Scientist: What surface does this helical minibinder cover on its target, the glyoxalase/bleomycin resistance protein/dioxygenase MCEE?

The target sequence is MGAVDHVGIASESIESAMAFWEILGFVPLQTHVNDEQGVKIKMLESPGSPTRIELLEPLGPDTPVGRFISRRGAGIQQLAIRVENIEESIARLVESGVRMVDQRPANGTEGSRIAFVHPSSTGGVLVELVEHAD

The starting binder is SREERARAVREAYRRFVEEAEAESAKPGSSAEAQERIVRRFFRELREVARRFDIPLESARRFAQRIAWDIVDYLPDLPPEELQRLMEEHFGRRQ

The predicted pose of the binder on its target:
Amino acid sequence: MGAVDHVGIASESIESAMAFWEILGFVPLQTHVNDEQGVKIKMLESPGSPTRIELLEPLGPDTPVGRFISRRGAGIQQLAIRVENIEESIARLVESGVRMVDQRPANGTEGSRIAFVHPSSTGGVLVELVEHAD
Amino acid sequence: SREERARAVREAYRRFVEEAEAESAKPGSSAEAQERIVRRFFRELREVARRFDIPLESARRFAQRIAWDIVDYLPDLPPEELQRLMEEHFGRRQ
């Protein structure tokens, strides 16, 4: 059973993007920078909702998020779906003919495990499967 | 240093995008040509990981981030080949 965990949104500026979300009652969490990926990340929470908004600002044009914006514009870059058992979910998807970017889960944040579904199998959405640590 | 590590990763990515962008501009690009570009990038990323003692798992997470670049620049690379390249370069086995 899957649930929307968070939506990753590429933006040229987190500062500019924040106003809209704050009007809707989203509260920013701590900002993080990943220098290797060249991205600044700010997670937003809404009271009473487990689904979060993840704002992604590139540190420069020659970064994955920067290239995404250059080619596709600012907007939704990925959709993360929380699953209870990531290996079982991957196995079912592969059995059904769904194409993965990588079938072996990788470590994510805070002990989570993640895997990406290839956009060709989702109608053009980069879907991240995430299993949270307990 | 962390700065040297981050710079090396981002330079490898820059070279990959330059090659991919140039290939996408060619009429009649082939799946084989597109595979070579990704293979070269994964090899380079693995070498950076070794040089800076970056866990292979971290390099793998970065490699997953290029999915949009592949969709946009290297559309003839079959997803099955991308998966094979990921396992070849970032699998646990030696």
């Amino acid at each position: 059973m899957g649930a929307v965990d968070h939506v990753g949104i590429a933006s040229e500026s987190i500062e500019s993007a924040m106003a809209f979300w704050e009007i809707l009652g989203f509260v920013p969490l701590q900002t993080h920078v990943n220098d290797e990926q060249g991205v600044k990340i700010k997670m937003l929470e809404s009271p009473g909702s487990p689904t979060r908004i993840e704002l992604l600002e590139p540190l420069g044009p020659d970064t994955p998020v920067g290239r995404f914006i250059s080619r596709r514009g600012a907007g939704i870059q990925q959709l993360a779906i929380r699953v209870e058992n990531i290996e079982e979910s991957i196995a079912r998807l592969v059995e059904s003919g769904v194409r993965m970017v990588d079938q072996r889960p990788a470590n994510g944040t805070e002990g989570s495990r993640i895997a990406f579904v290839h956009p060709s199998s989702t109608g053009g959405v980069l879907v991240e499967l995430v299993e949270h640590a307990d | 240093s962390r700065e040297e590590r981050a710079r090396a990763v981002r330079e490898a990515y820059r070279r990959f995008v330059e090659e991919a962008e140039a290939e996408s501009a060619k009429p009649g690009s082939s799946a084989e040509a597109q595979e070579r570009i990704v293979r070269r990038f994964f090899r380079e990323l693995r070498e950076v990981a070794r040089r800076f003692d970056i866990p292979l798992e971290s390099a793998r997470r970065f490699a997953q981030r290029i999915a949009w670049d592949i969709v946009d620049y290297l559309p003839d690379l079959p997803p099955e080949e991308l998966q094979r390249l990921m396992e070849e370069h970032f699998g646990r086995r030696q």

Colleague: It covers a stretch of helices, strands and loops that mixes nonpolar side chains with acidic and basic ones. All the complexes are computer models, and the binding outcomes are predicted from them, not measured.

Scientist: What does Arg61His/Trp68Glu do in the binder's third helix?

Colleague: Predicted binding is greatly reduced. Arg61 originally hydrogen-bonds to the target's Asn107 backbone, while Trp68 nestles among target Phe68, Arg72, Gln77, Pro119 and Leu126. A carboxylate probably suits that partly nonpolar pocket poorly, but the variant has no reliable placement and neither substitution is isolated.

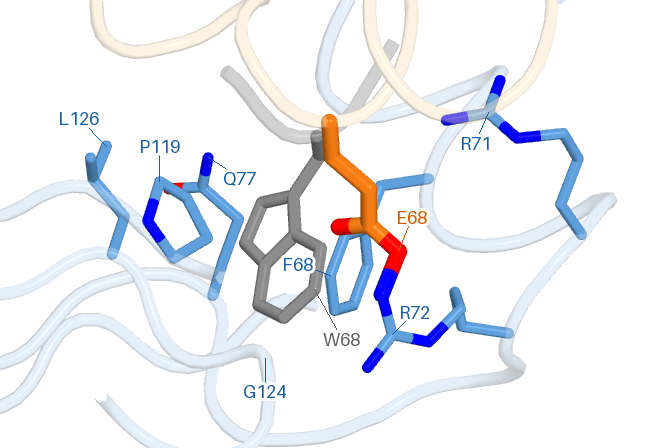
Binder Trp68Glu near target Phe68, Pro119 and Leu126, with the old side chain gray, the new orange and target residues blue. Each close-up shows one of several predicted models, with close polar atoms joined by dashes; the text follows the consensus of the predictions, so the two can differ.

Scientist: And Ala6Thr/Tyr13Arg/Ala67Val?

Colleague: This design is expected to reduce affinity sharply. Beforehand, Ala6 touches target Asp35 and Glu36, Tyr13 covers target Asp62, Thr63, Pro64 and Arg67, and Ala67 grazes target Val101 and Leu126. The new arginine might repel Arg67, though the resulting complex is uncertain.

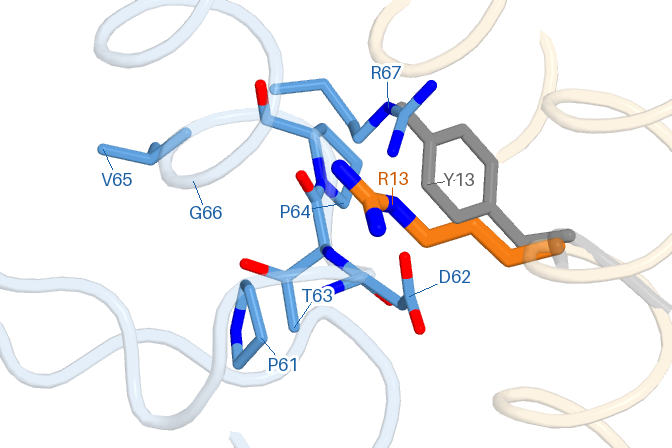
Binder Tyr13Arg, laid onto the earlier pose, near target Asp62, Pro64 and Arg67.

Scientist: What about Tyr13Lys/Glu21Tyr?

Colleague: Predicted binding falls steeply, with no dependable pose. The binder gives up both the Tyr13 ring and Glu21's salt bridge to target Arg67, which plausibly loosens its first helix.

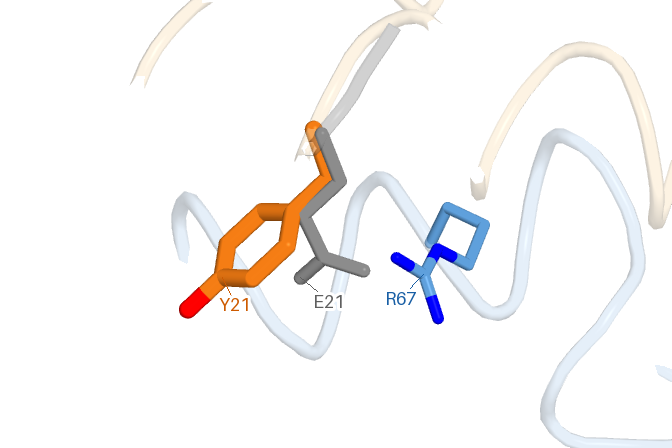
Binder Glu21Tyr, laid onto the earlier pose, near target Arg67.

Scientist: And Glu21Trp alone?

Colleague: It is expected to reduce affinity greatly. The new contacts are unclear, but tryptophan cannot form a salt bridge with target Arg67, suggesting that the negative charge matters.

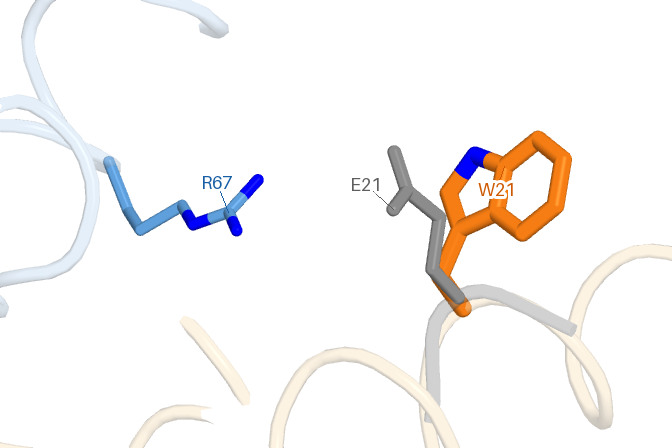
Binder Glu21Trp beside target Arg67.

Scientist: How does Ala6Lys fare?

Colleague: Predicted binding is reduced, so the starting design remains the incumbent. Alanine touches target Asp35 and Glu36, whereas lysine keeps only Asp35 and forms no salt bridge. Close fit seems to outweigh complementary charge here.

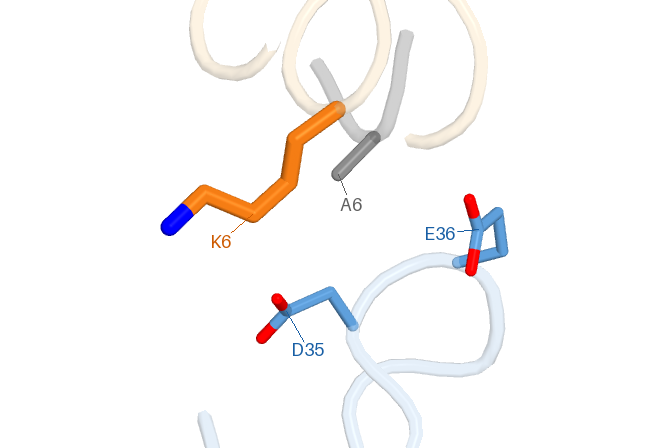
Binder Ala6Lys beside target Asp35 and Glu36.

Scientist: What comes of Ser58Asn/Ile66Ala?

Colleague: Predicted binding is improved, and this becomes the incumbent. Neither third-helix residue previously has a steady target contact. The longer Asn58 now hydrogen-bonds to target Asn107, while Ala66 still has no partner. That bond may help, but backbone bonds also change elsewhere, and either substitution could contribute.

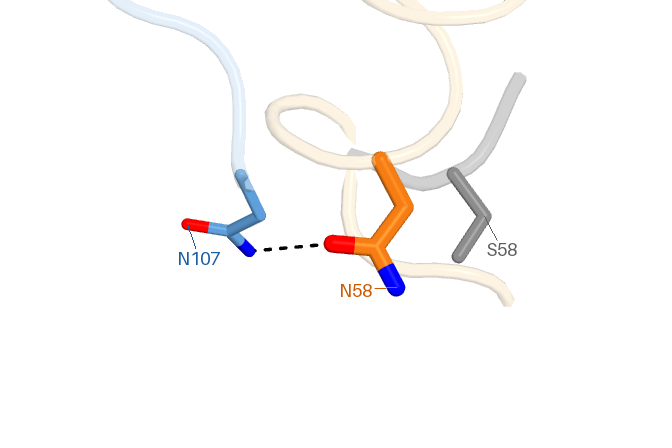
Binder Ser58Asn beside target Asn107.

Scientist: On that background, what does Arg14Val/Glu57Asp do?

Colleague: Predicted binding is essentially unchanged, so the incumbent stays. Valine nearly loses arginine's contact with target Asp62. Asp57 hydrogen-bonds to target Asn107, replacing Glu57's backbone bond to that residue, perhaps an even exchange.

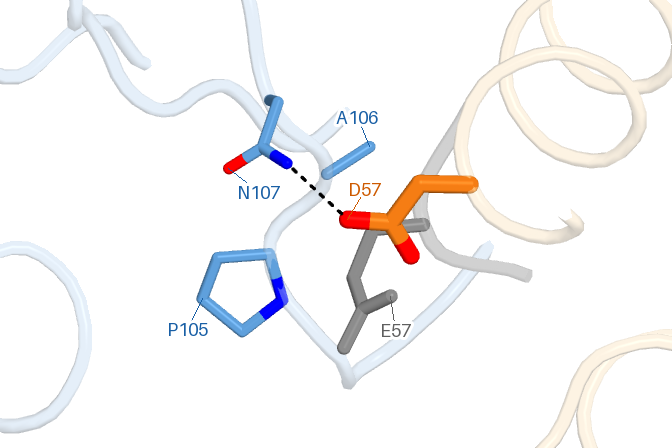
Binder Glu57Asp near target Pro105, Ala106 and Asn107.

Scientist: And Ala6His/Tyr73Gln/Glu80Lys?

Colleague: Together they are expected to reduce affinity substantially. His6 keeps alanine's partners, but Gln73 lacks tyrosine's hydrogen bond to target Arg71, and Lys80 forfeits the salt bridge to target Arg99. Reversing a charge beside arginine is a plausible cost.

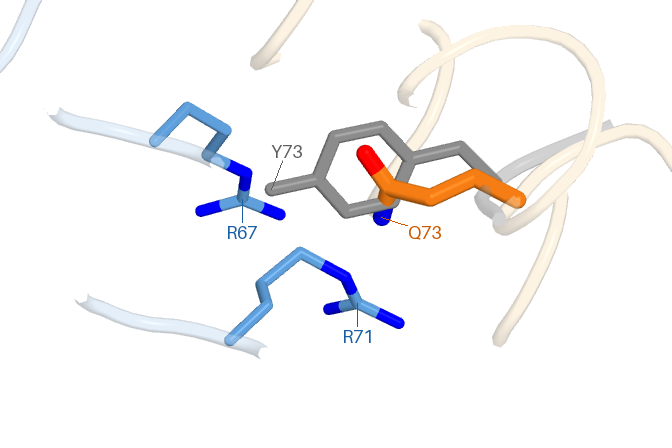
Binder Tyr73Gln beside target Arg67 and Arg71.

Scientist: What happens with Tyr13Ala?

Colleague: Predicted binding is reduced. Tyrosine spans target Asp62, Thr63, Pro64 and Arg67, while alanine only brushes Arg67. Binder Glu21's salt bridge also disappears, so the ring may support neighboring contacts too.

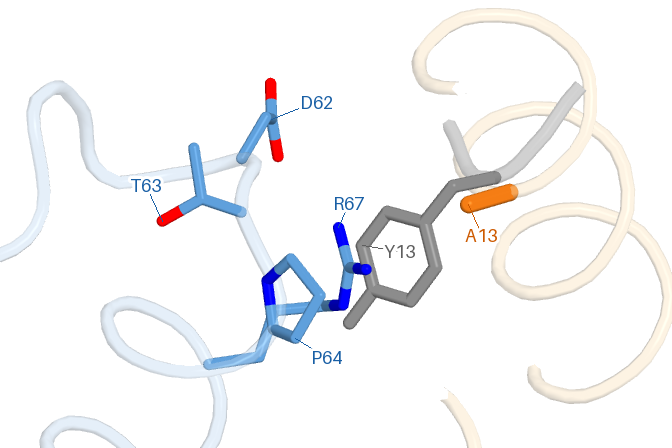
Binder Tyr13Ala near target Asp62, Thr63, Pro64 and Arg67.

Scientist: How about Arg10Asn/Tyr13Phe/Gln64Arg?

Colleague: There is a large reduction in predicted binding. Arg64 gains a salt bridge to target Asp102 but loses glutamine's bond to the target's Phe116 backbone. Asn10 has little of arginine's contact with target Glu36 and Gly38, and Phe13 retains only target Pro64. The losses apparently outweigh the added bridge.

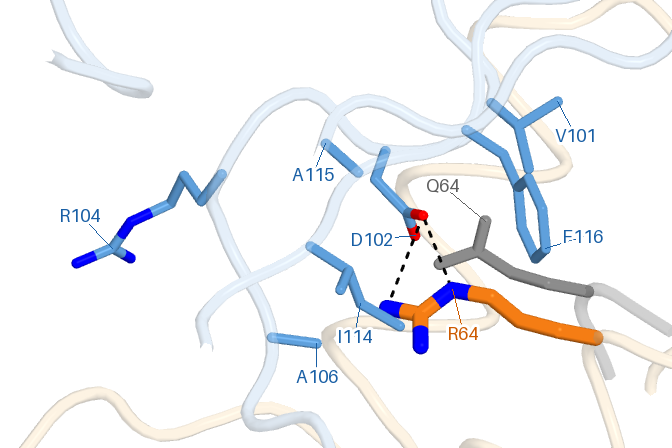
Binder Gln64Arg near target Asp102, Ala106, Ile114 and Phe116.

Scientist: And Ala67Leu?

Colleague: It is expected to enhance affinity, and it joins the incumbent. Alanine in the third helix touches target Val101 and Leu126, while leucine meets target Val101 and Phe116. The larger hydrocarbon probably fills this nonpolar patch more fully.

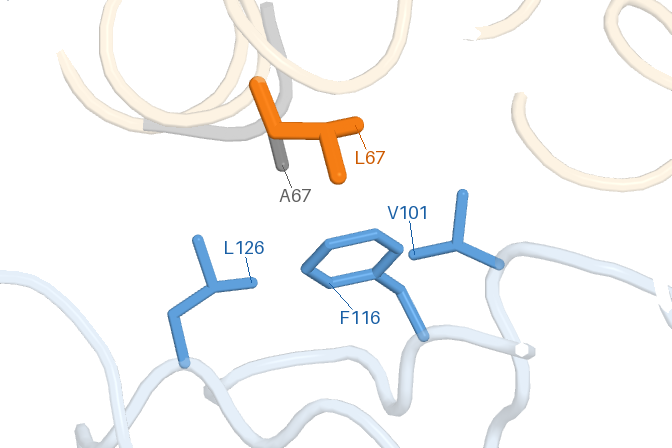
Binder Ala67Leu near target Val101, Phe116 and Leu126.

Scientist: What does Leu67Pro/Asp69Glu/Glu87Asp do?

Colleague: Predicted binding is much reduced. Pro67 trades target Val101 for Leu126 and may distort the binder's helix. Glu69 loses aspartate's salt bridge to target Arg71 despite having the same charge, while Asp87 preserves the bridge to target Arg104.

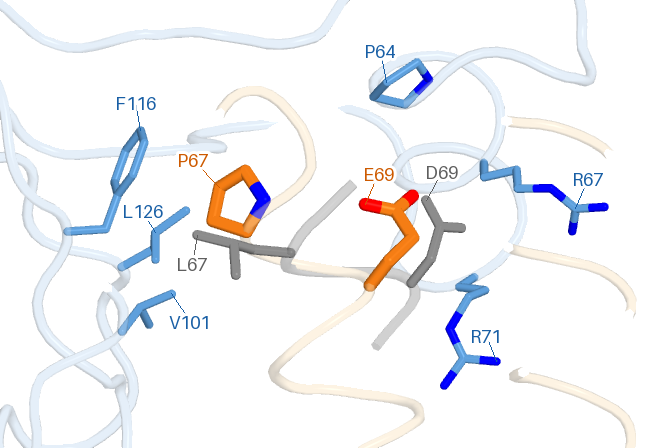
Binder Leu67Pro/Asp69Glu near target Arg71, Val101, Phe116 and Leu126.

Scientist: And Trp68Val/Val71Asn/Pro79Glu?

Colleague: That design is expected to reduce affinity severely, and it cannot be placed reliably. In the incumbent, Trp68 and Val71 both meet target Pro119, and Pro79 rests against target Arg99 and His118. Shrinking the first and making the others polar probably sacrifices nonpolar contact.

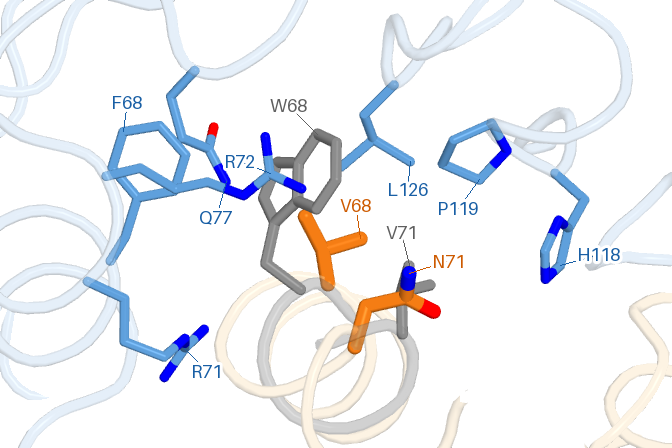
Binder Trp68Val/Val71Asn, laid onto the earlier pose, near target Phe68, Pro119 and Leu126.

Scientist: How does Gln64Asp/Arg65Tyr/Met86Lys fare?

Colleague: Predicted binding drops far below the incumbent's. Gln64 and Arg65 originally hydrogen-bond to target Asp102 and Gln37 respectively, and Met86 touches target Val101. An acid facing aspartate and a charge facing valine both seem unsuitable, though no trustworthy pose shows this.

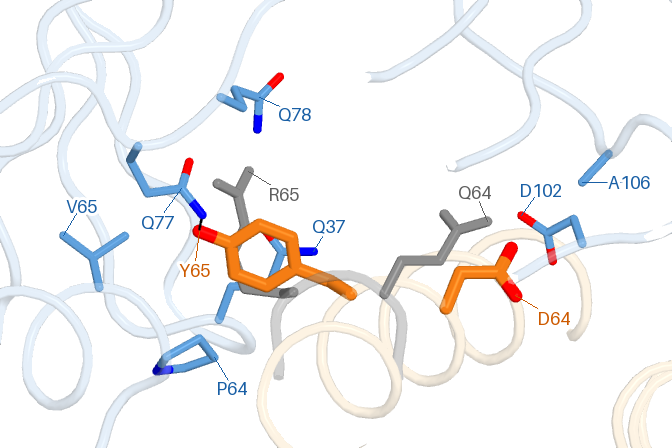
Binder Gln64Asp/Arg65Tyr near target Gln37, Pro64 and Asp102.

Scientist: What about Gln64Ala/Trp68Phe?

Colleague: Predicted binding is strongly reduced. Ala64 loses the hydrogen bond to target Asp102. Binder Phe68 shifts toward target Val101, Phe116 and Val127 and lacks tryptophan's bond to the target's Gln77 backbone. An aromatic ring alone may be insufficient, although the two effects are entangled.

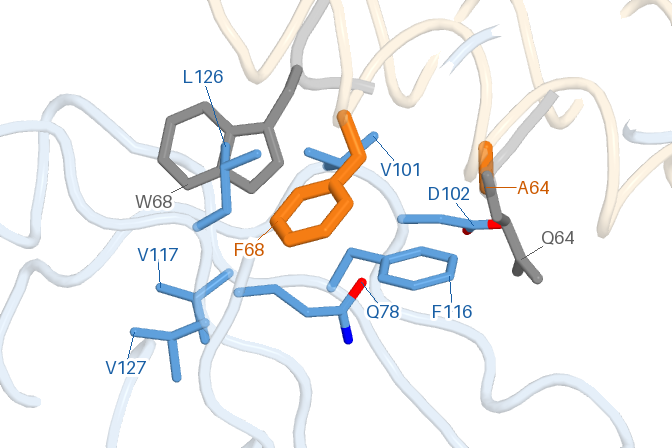
Binder Gln64Ala/Trp68Phe, with the old binder laid onto the new pose, near target Val101, Asp102, Phe116 and Leu126.

Scientist: And Tyr13Phe/Asp69Glu?

Colleague: The pair is expected to reduce affinity markedly. Phe13 keeps tyrosine's partners, while Glu69 touches target Pro64 instead of bridging to target Arg71. This hints that the acid's length matters, without excluding a role for tyrosine's hydroxyl.

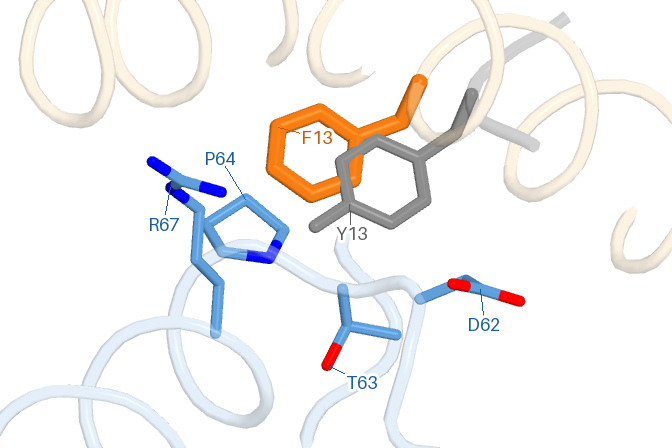
Binder Tyr13Phe near target Asp62, Thr63, Pro64 and Arg67.

Scientist: What comes of Val9Ser/Arg10Asp/Pro79Gln?

Colleague: Predicted binding is greatly reduced, and the arrangement becomes uncertain. In the incumbent, Val9 touches target Glu36, Arg10 bonds to the target's Asp35 backbone, and Pro79 meets target Arg99 and His118. Asp10 might be repelled by its acidic neighbors, while serine and glutamine offer less nonpolar surface.

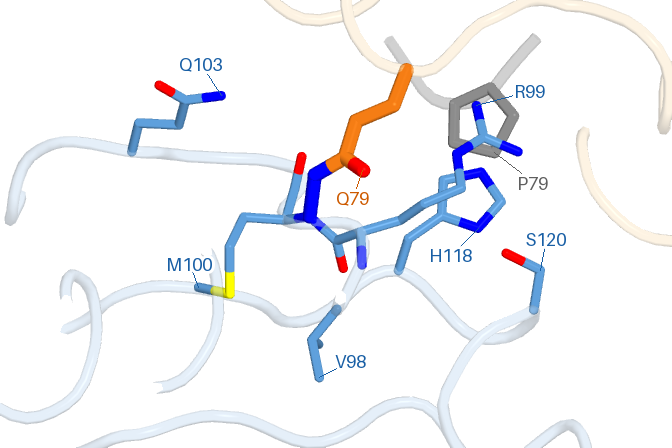
Binder Pro79Gln near target Arg99 and His118.

Scientist: And Arg10His/Gln83Gly/Phe90Leu?

Colleague: Predicted binding is improved, and all three are kept. His10 hydrogen-bonds to the backbone of target Asp35 and Glu36, where arginine reaches only Asp35. Gly83 loses glutamine's bond to the target's Met100 backbone, and position 90 has no steady contact either way. Binder Asn58, Arg61 and Phe62 gain contacts with target Gln37, which may help, but no single substitution can be credited.

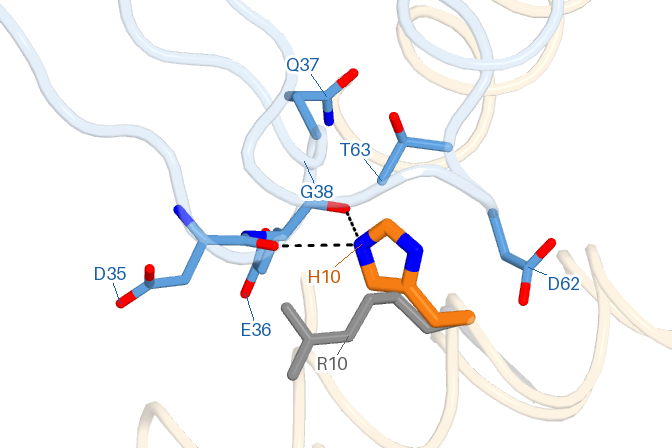
Binder Arg10His near target Asp35, Glu36 and Gln37.

Scientist: Which design is best overall?

Colleague: The one carrying Arg10His/Ser58Asn/Ile66Ala/Ala67Leu/Gln83Gly/Phe90Leu. Its predicted binding is greatly improved over the start, with a confidently modeled interface.

Its sequence is SREERARAVHEAYRRFVEEAEAESAKPGSSAEAQERIVRRFFRELREVARRFDIPLENARRFAQRALWDIVDYLPDLPPEELGRLMEEHLGRRQ

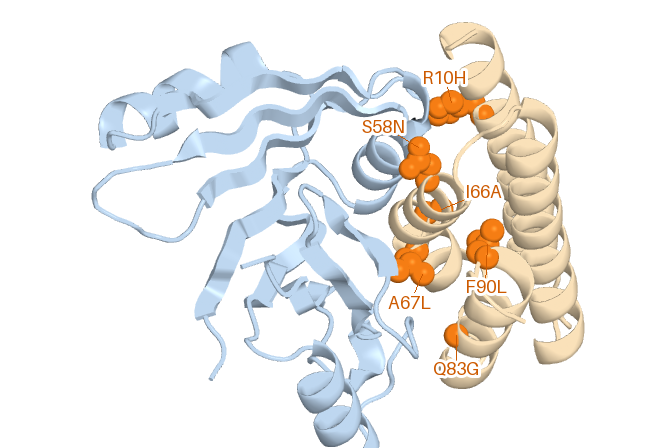
The whole final complex, with the target pale blue, the binder pale orange and side chains that differ from the start as orange spheres.

Scientist: So what does this target want from a binder?

Colleague: The predictions favor a nonpolar center, with binder Trp68 against target Phe68, Pro119 and Leu126, and binder Leu67 against target Val101 and Phe116. Around it, they favor acids facing arginines: binder Glu21, Asp69 and Glu80 pair with target Arg67, Arg71 and Arg99 respectively. The preferred binder also has a small residue at 6, tyrosine at 13, and hydrogen-bonding side chains at 10, 58, 64 and 65.

Single substitutions argue against lysine at 6, alanine at 13 and tryptophan at 21. With less certainty, the combined ones argue against shrinking Trp68, lengthening Asp69, putting proline at 67 or setting like charges face to face.